Engineer: The surface this minibinder covers is a patch of helix and loop on a carrier domain-containing protein from Streptosporangiales.

Target sequence: MTADAGRLERELADMIAGVSGGGISAEEVLAGEHPLSALGLTSLARIHLIDEIEDAYGVDIDLRGELPTFEHVGTLATALASLLEGDAA

Starting binder: SERRELSNGNIVEADIEEDGDRMRLYAIIRDKEEGIDYIFELERDGDDMRLAVYSDRGDARFRIKDEIIFRLLKKAIILGDLEAAQELVAMLQ

Structure prediction before any mutation:
């Protein structure tokens, strides 16, 4: 199921670029060379992203969990894939 | 309500009640650096969305017209993310 995590990484990278208002490119996110905060992802953009993820994937994200504290899209994708696997079951 | 300490040392305590098209969120967020409590009251009654913010520096009240801003405020306040909440409040002005 690593292919699902890879697909999610691409989708999330596109979403991160969108919520950043063009300040961060999907390519920069996927490269993973810098933490997202170092690329300029703000607290507000993170919250906007969570709202979009809930809408796009039909999930409820525990705001007090690990998912909102991501610094790399790979970590976020892995956490989301786990959430989707549990929710789909 | 549940009291949480965040990684930056801020403390959040929030209580939320929801019933159909009505919602009331009350939260106290303590800014560790300043030692100031900010109280957020976020309310919804159908299309009527309002925010009140109280602190030692004064009170402010806002009518919210953008559903997206309301949802982001709800999340920011529940998270105790004072920076995000303050940015959203600035957008209401």
């Amino acid at each position: 199921m690593t292919a699902d995590a890879g697909r999610l990484e691409r989708e999330l990278a596109d979403m991160i670029a969108g919520v950043s208002g063009g300040g961060i490119s999907a390519e920069e996110v996927l490269a993973g060379e810098h933490p997202l905060s170092a690329l300029g992802l703000t607290s507000l953009a993170r919250i906007h992203l969570i709202d979009e993820i809930e809408d796009a994937y039909g999930v409820d994200i525990d705001l007090r969990g690990e998912l909102p504290t991501f610094e790399h899209v790979g970590t976020l994708a892995t956490a989301l894939a786990s959430l989707l696997e549990g929710d789909a079951a | 309500s549940e009291r949480r300490e965040l990684s930056n040392g801020n403390i959040v305590e929030a209580d939320i009640e929801e019933d159909g098209d009505r919602m009331r969120l009350y939260a106290i967020i303590r800014d560790k650096e300043e030692g100031i409590d900010y109280i957020f009251e976020l309310e919804r009654d159908g299309d009527d969305m309002r925010l009140a913010v109280y602190s030692d520096r004064g009170d402010a009240r806002f009518r919210i017209k953008d559903e997206i801003i309301f949802r982001l405020l709800k999340k920011a306040i529940i998270l105790g993310d004072l920076e995000a909440a303050q940015e959203l409040v600035a957008m209401l002005q």

Analyst: The structures and binding effects here are all computed, not measured. Target Ser43, Leu44, Ile47, His48, Asp51 and Glu54 are helical, while Leu63, Arg64 and Pro68 lie in loops. The binder faces them with two helices and its first strand. Each variant mutates the parent, meaning the best binder so far.

Engineer: Classify methionine 23 to valine with isoleucine 68 to lysine: affinity-enhancing, affinity-reducing or neutral?

Analyst: Neutral, as predicted, so the parent stays. Strand position 23 makes no lasting contact either way. In the first helix, Lys68 reaches target His48, Asp51 and Glu52, which isoleucine does not, but only grazes them.

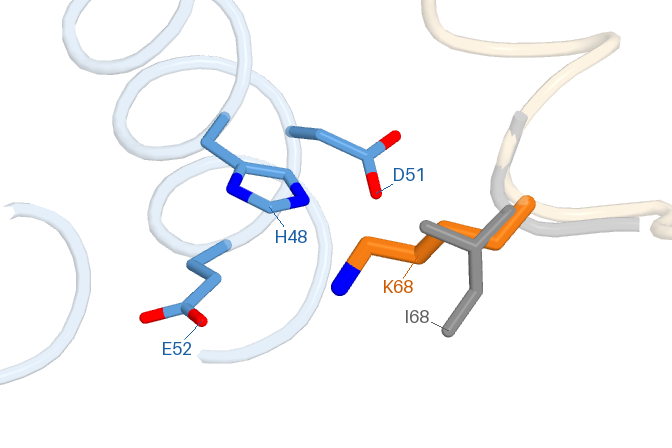
Isoleucine 68 to lysine near target His48, Asp51 and Glu52, with the old side chain gray, the new one orange and target residues blue. Dashes in these pictures mark polar contacts in a single prediction; the text follows the consensus of the predictions, so the two can differ.

Engineer: Does binding survive isoleucine 39 to threonine, methionine 49 to lysine and methionine 91 to glutamine intact?

Analyst: Yes, predicted binding holds level, and the parent stays. Strand positions 39 and 49 are off the interface, and second-helix position 91 brushes target Leu44 with either side chain. Target Ser43 trades contact with binder Ala84 for a hydrogen bond to binder Asp81.

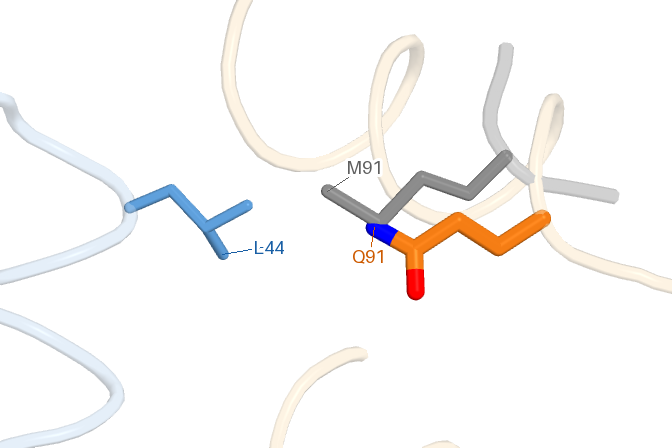
Methionine 91 to glutamine beside target Leu44.

Engineer: Suppose we introduce lysine 75 to tyrosine, alanine 76 to lysine and leucine 88 to isoleucine. What happens?

Analyst: Predicted binding weakens sharply, with no reliable placement. The parent's first-helix Lys75 lays its carbon chain against target Ile47, Ile50 and Leu63 and forms salt bridges with Asp51 and Glu54. Tyrosine lacks that charge, a plausible cause, though the residues facing target Ile47 and Leu44, Ala76 and Leu88, also change.

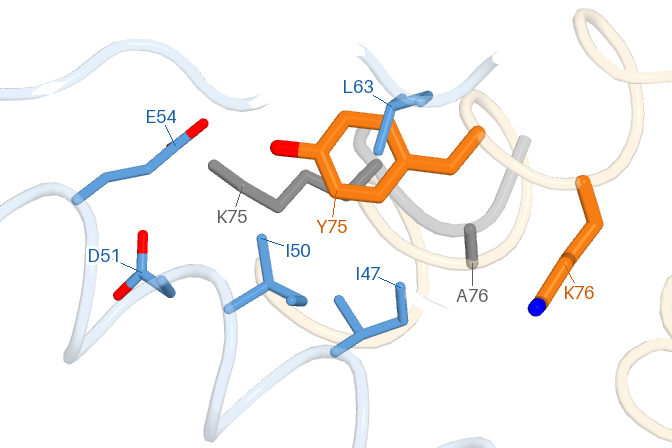
Lysine 75 to tyrosine and alanine 76 to lysine, with target Ile47, Asp51, Glu54 and Leu63.

Engineer: Would arginine 71 to asparagine, lysine 75 to isoleucine and glutamate 87 to methionine strengthen the grip?

Analyst: No, the modelled grip is far weaker and the placement uncertain. Binder Arg71 and Lys75 both pair with target Asp51, so neutral replacements probably leave that acid without a partner. Replacing Glu87, which rests against target Leu44, may contribute.

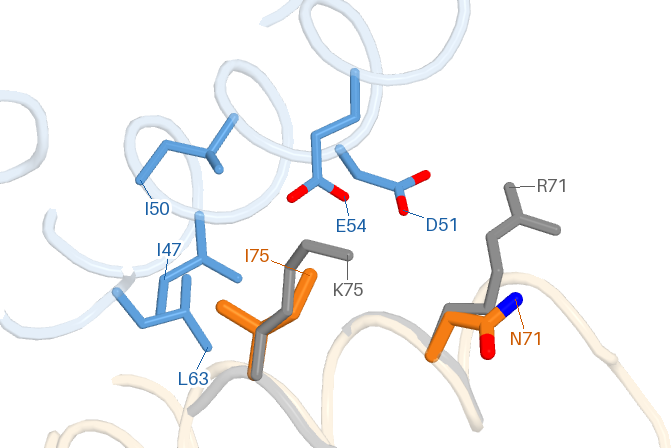
Lysine 75 to isoleucine and arginine 71 to asparagine, laid onto the parent's pose near target Asp51 and Glu54.

Engineer: True or false: alanine 14 to leucine, isoleucine 16 to leucine and glutamate 34 to threonine would boost affinity.

Analyst: True, predicted affinity rises, and this becomes the parent. Both second-strand leucines now skim target Arg64, while loop position 34 stays out of contact. Such light touches do not clearly explain the gain.

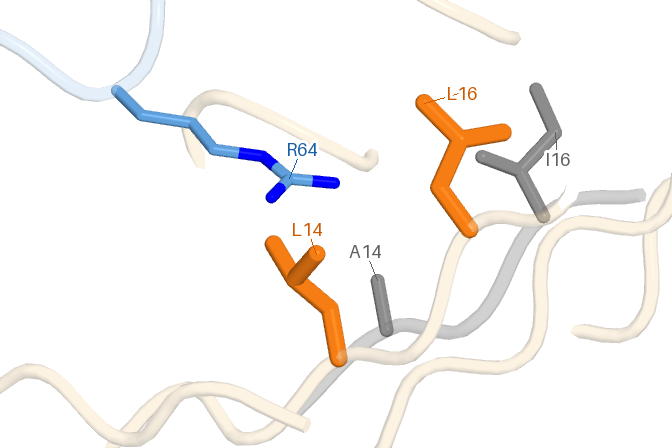
Isoleucine 16 to leucine and alanine 14 to leucine near target Arg64.

Engineer: Briefly, what is the expected effect of isoleucine 11 to threonine, threonine 34 to glutamate and methionine 91 to glutamine?

Analyst: Essentially none, so the parent stays. Positions 11 and 34 are off the interface, and 91 still grazes target Leu44. Binder Leu79 and Asp81 leave target Ile47, while Leu79 meets target Leu67 and Glu83 meets target Ser43, perhaps compensating.

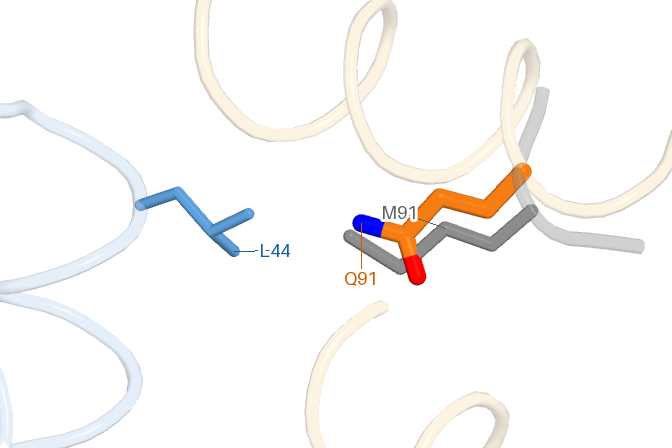
Methionine 91 to glutamine next to target Leu44.

Engineer: How would you classify leucine 72 to tyrosine, isoleucine 78 to methionine and glutamate 83 to valine?

Analyst: Strongly affinity-reducing, by prediction. In the first helix, Tyr72 keeps leucine's contacts with target Ile47, His48 and Asp51, and Met78 stays against target Leu63. Val83 sits closer against target Ser43. Yet the binder shifts, possibly to accommodate the ring, and its Glu2 loses a salt bridge with target Arg64.

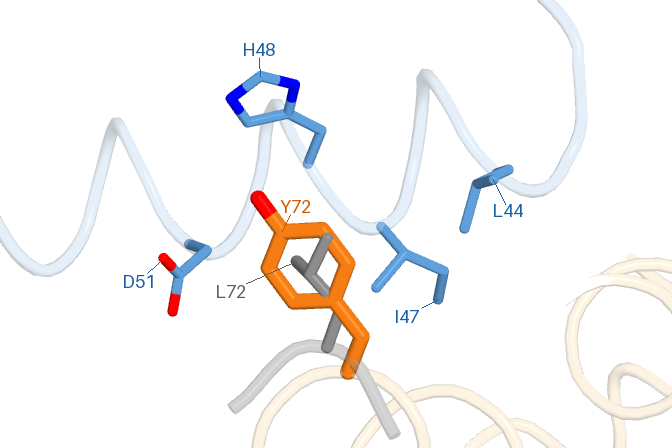
Leucine 72 to tyrosine among target Leu44, Ile47, His48 and Asp51.

Engineer: Does binding come through leucine 16 to tryptophan and leucine 79 to tryptophan intact?

Analyst: No, it is predicted to weaken greatly. Trp16 still only brushes target Arg64. First-helix Trp79 keeps leucine's target partners, Ile47 and Leu63, and adds Arg46, Ile50 and Phe70. But binder Asp81 leaves Ile47 and Glu2 leaves Arg64, suggesting that the extra bulk disturbs the fit.

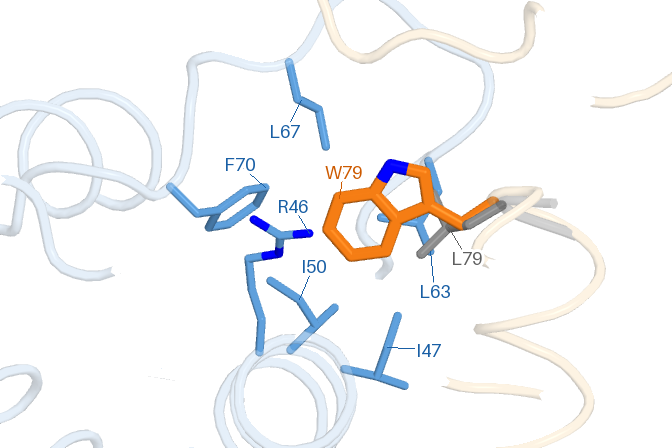
Leucine 79 to tryptophan among target Arg46, Ile47, Ile50, Leu63 and Phe70.

Engineer: Suppose we make leucine 79 to isoleucine, aspartate 81 to asparagine and leucine 88 to methionine. What follows?

Analyst: Predicted binding improves, giving a new parent. Ile79 keeps target Leu63 and exchanges Ile47 for Pro68. In the loop between the helices, Asn81 gives up target Ile47 and hydrogen-bonds to Ser43, as binder Glu83 now does too. Met88 keeps target Leu44. Binder Ala76 moves against Ile47 as Lys75 leaves it. Nonpolar partners for the target's loop and polar ones for its serine may explain the gain, but no mutation is isolated.

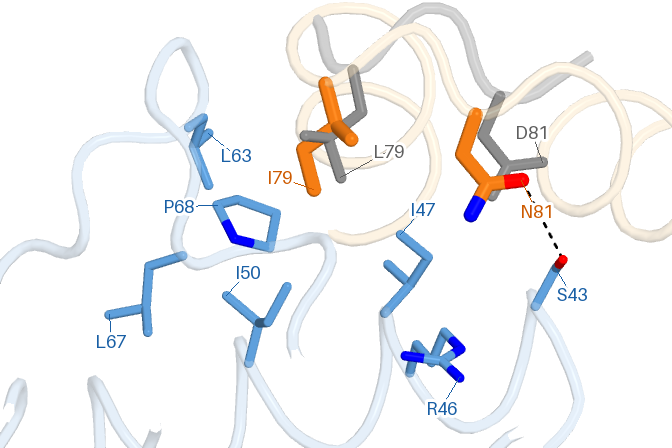
Leucine 79 to isoleucine and aspartate 81 to asparagine, with target Ser43, Ile47, Leu63 and Pro68.

Engineer: Would arginine 4 to phenylalanine, asparagine 81 to threonine and glutamate 83 to leucine tighten the hold?

Analyst: No, the predicted hold is much weaker, with no dependable pose. Both binder residues that hydrogen-bond to target Ser43 are replaced: threonine is shorter, and leucine's side chain cannot form such bonds. That may be the cause, although first-strand Arg4, which lies against target Arg64, also goes.

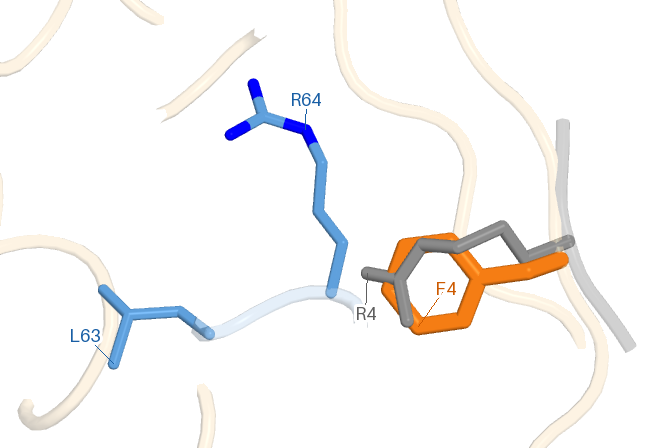
Arginine 4 to phenylalanine, laid onto the parent's pose near target Leu63 and Arg64.

Engineer: True or false: serine 7 to aspartate, leucine 72 to alanine and alanine 84 to phenylalanine would raise affinity.

Analyst: False; computed affinity falls steeply, and the placement is unresolved. The parent's loop Ser7 is off the interface. Alanine probably leaves a gap where Leu72 covers target Ile47 and His48, while phenylalanine may crowd the spot where second-helix Ala84 meets target Ser43 and Ile47.

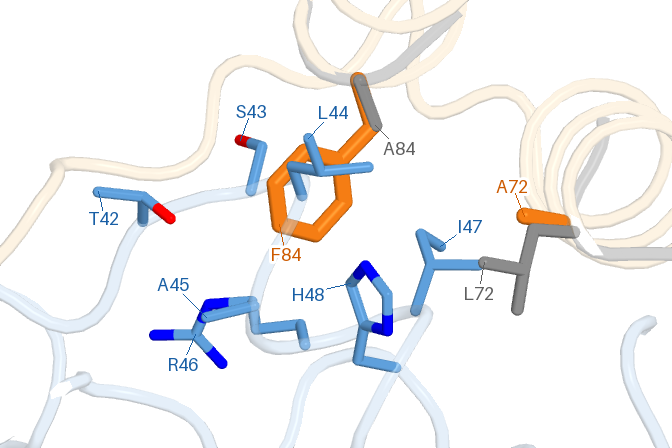
Alanine 84 to phenylalanine and leucine 72 to alanine, laid onto the parent's pose near target Ser43, Leu44, Ile47 and His48.

Engineer: What should I expect from isoleucine 79 to leucine with glutamine 86 to leucine?

Analyst: Much lower predicted binding. Leu79 swaps target Pro68 for Ile47, binder Ala76 loses Ile47, and the Glu2 bridge to target Arg64 breaks. Second-helix position 86 makes no lasting contact either way, so isoleucine's shape probably suits this parent better, though an indirect effect of Leu86 remains possible.

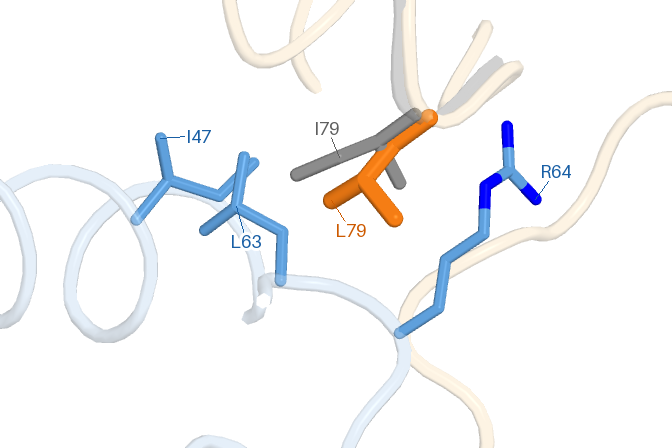
Isoleucine 79 to leucine near target Ile47, Leu63 and Arg64, with the parent laid onto the variant's pose.

Engineer: Enhancing, reducing or neutral: glutamate 2 to methionine, arginine 4 to lysine and leucine 14 to aspartate?

Analyst: Predicted neutral, and the parent stays. Binder Met2 and Lys4 both remain against target Arg64. Methionine cannot keep glutamate's salt bridge, but Asp14 supplies one from the second strand, so the arginine seems to accept an acid from either position.

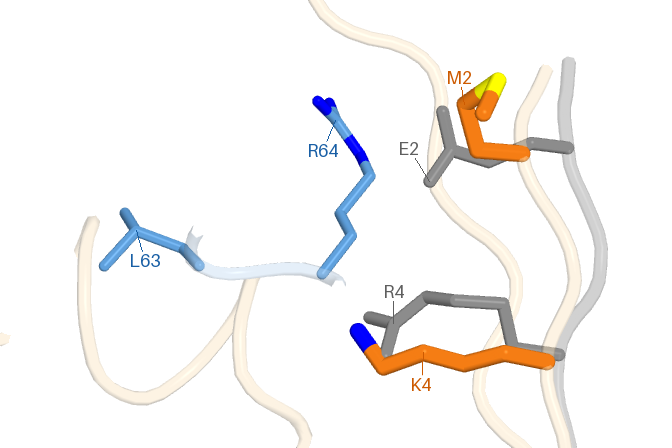
Arginine 4 to lysine and glutamate 2 to methionine beside target Leu63 and Arg64.

Engineer: Does binding withstand isoleucine 68 to lysine with isoleucine 79 to alanine?

Analyst: Yes, it is predicted to stay about level, leaving the parent in place. Binder Lys68 grazes target His48 and Asp51, while Ala79 loses target Pro68 and hardly reaches Leu63. The contacts do not explain why that loss is tolerated.

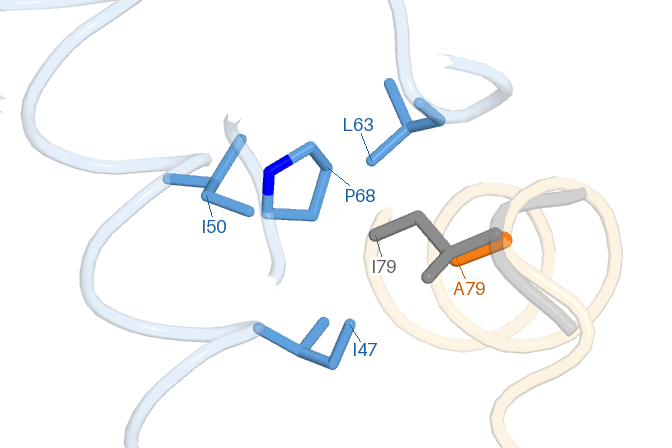
Isoleucine 79 to alanine near target Ile47, Ile50, Leu63 and Pro68.

Engineer: Suppose isoleucine 79 to alanine comes with glutamate 87 to aspartate and methionine 91 to glutamine. What then?

Analyst: Predicted binding drops severely, with no trustworthy pose. The parent's Glu87 and Met91 only brush target Leu44. Ala79 and Gln91 are each tolerated in other variants, so suspicion falls on the combination or on aspartate, which is shorter and less suited to a helix.

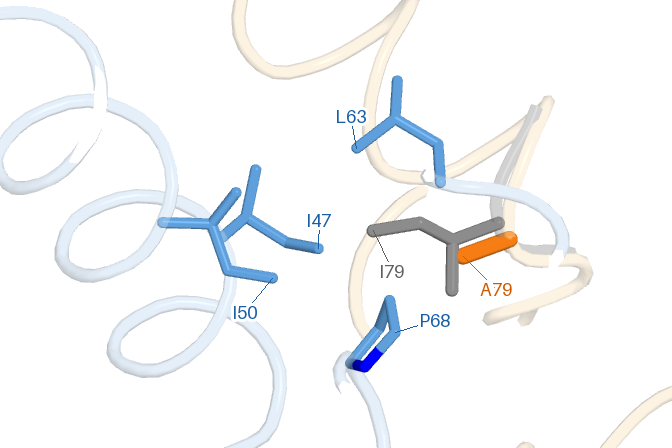
Isoleucine 79 to alanine, laid onto the parent's pose near target Leu63 and Pro68.

Engineer: Would arginine 4 to glutamate with arginine 71 to lysine strengthen the grip?

Analyst: No, the modelled grip weakens greatly. Lys71 keeps the salt bridge to target Asp51 and adds Asp55, but the binder shifts. Glu4 loses arginine's contact with target Arg64 despite its complementary charge, and binder Glu2 lets go too. Either mutation could drive the shift.

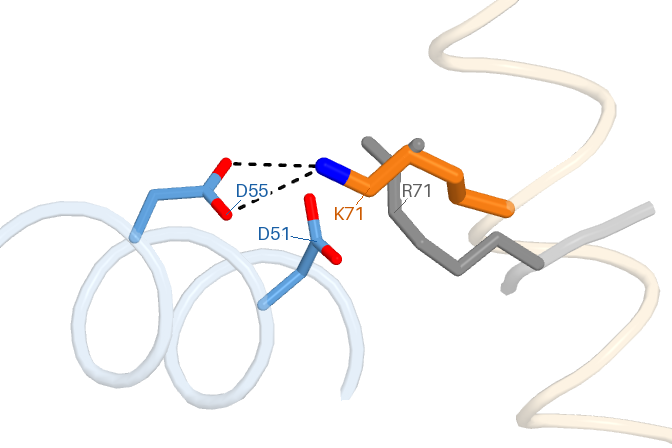
Arginine 71 to lysine with target Asp51 and Asp55.

Engineer: True or false: isoleucine 68 to lysine with methionine 91 to glutamine would boost affinity.

Analyst: True, predicted affinity goes up, and this becomes the parent. Binder Lys68 brings positive charge to the fringe of target His48 and Asp51, while Gln91 grazes target Leu44 as methionine does. Electrostatics might help, but both mutations also appear in neutral variants, and these faint contacts do not settle the cause.

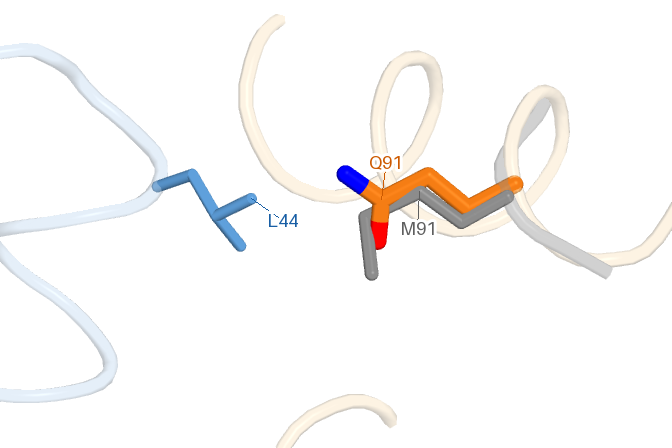
Methionine 91 to glutamine alongside target Leu44.

Engineer: In short, what is expected of leucine 72 to serine, asparagine 81 to phenylalanine and glutamate 87 to methionine?

Analyst: They are expected to diminish binding. Ser72 hydrogen-bonds to target Asp51 but abandons Ile47 and His48. Phe81 trades its hydrogen bond for broad contact with target Ser43, Arg46, Ile47, Pro68 and Thr69, and Met87 hardly meets target Leu44. The binder shifts, pulling Glu2 and Arg4 off target Arg64, and the losses apparently outweigh the gains.

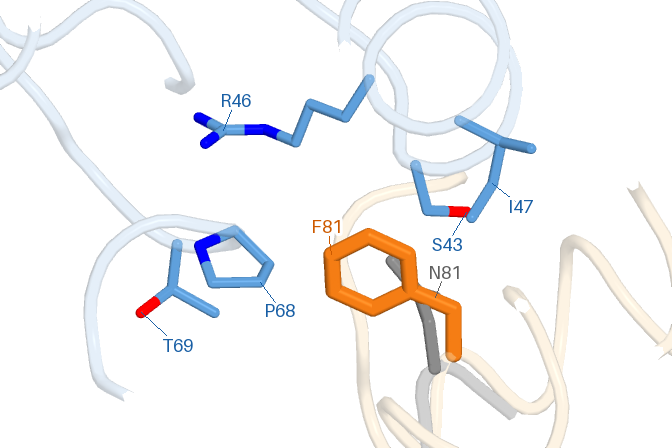
Asparagine 81 to phenylalanine among target Ser43, Arg46, Ile47, Pro68 and Thr69.

Engineer: How do you classify alanine 76 to leucine, isoleucine 79 to tyrosine and glutamate 83 to tyrosine?

Analyst: Strongly affinity-reducing in the prediction, with no credible placement. Larger side chains probably crowd the places where Ala76 meets target Ile47 and Ile79 meets target Leu63 and Pro68. Glu83's hydrogen bond to target Ser43 may also be lost.

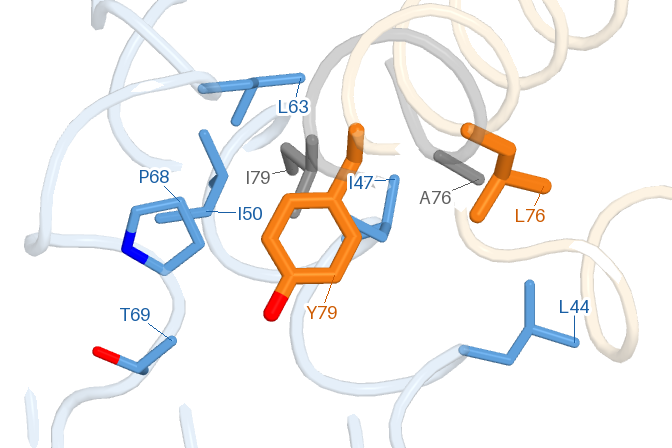
Isoleucine 79 to tyrosine and alanine 76 to leucine near target Ile47, Leu63 and Pro68.

Engineer: Which design is best overall?

Analyst: The current parent, which carries Leu14, Leu16, Thr34, Lys68, Ile79, Asn81, Met88 and Gln91. It is predicted to bind far better than the start, with a confidently modelled interface.

Its sequence is: SERRELSNGNIVELDLEEDGDRMRLYAIIRDKETGIDYIFELERDGDDMRLAVYSDRGDARFRIKDEKIFRLLKKAIIIGNLEAAQEMVAQLQ

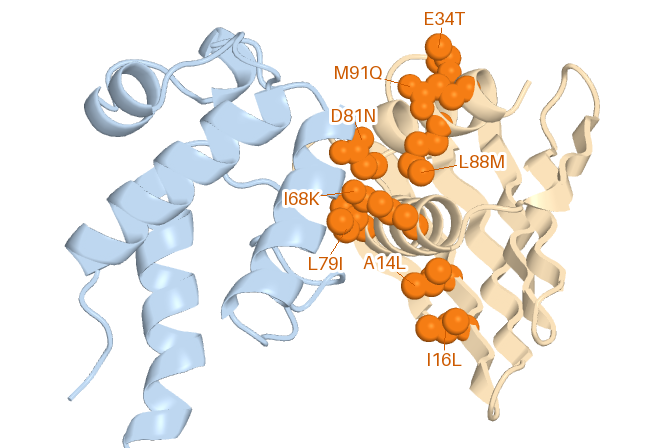
The final complex, with the target pale blue, the binder pale orange and side chains that differ from the start as orange spheres.

Engineer: What does this target want from a binder?

Analyst: The predictions favor positive charge at binder Arg71 and Lys75, facing target Asp51 and Glu54, and an acid at binder position 2 or 14 for target Arg64, with Arg4 or a lysine alongside. They favor medium-sized nonpolar side chains at Leu72, Ile78, Ile79 and Met88 to cover target Ile47, Leu63, Pro68 and Leu44. Small Ala76 and Ala84 let the binder's helices approach Ile47, while Asn81 and Glu83 offer hydrogen bonds to target Ser43.

They disfavor neutralizing Lys75, shrinking Leu72, putting aromatic rings at 72, 79, 81 or 84, and leaving target Arg64 without an acidic partner. Because the mutations come in groups, each preference is an inference, but extra contact is repeatedly a poor trade when it unseats the rest of the binder.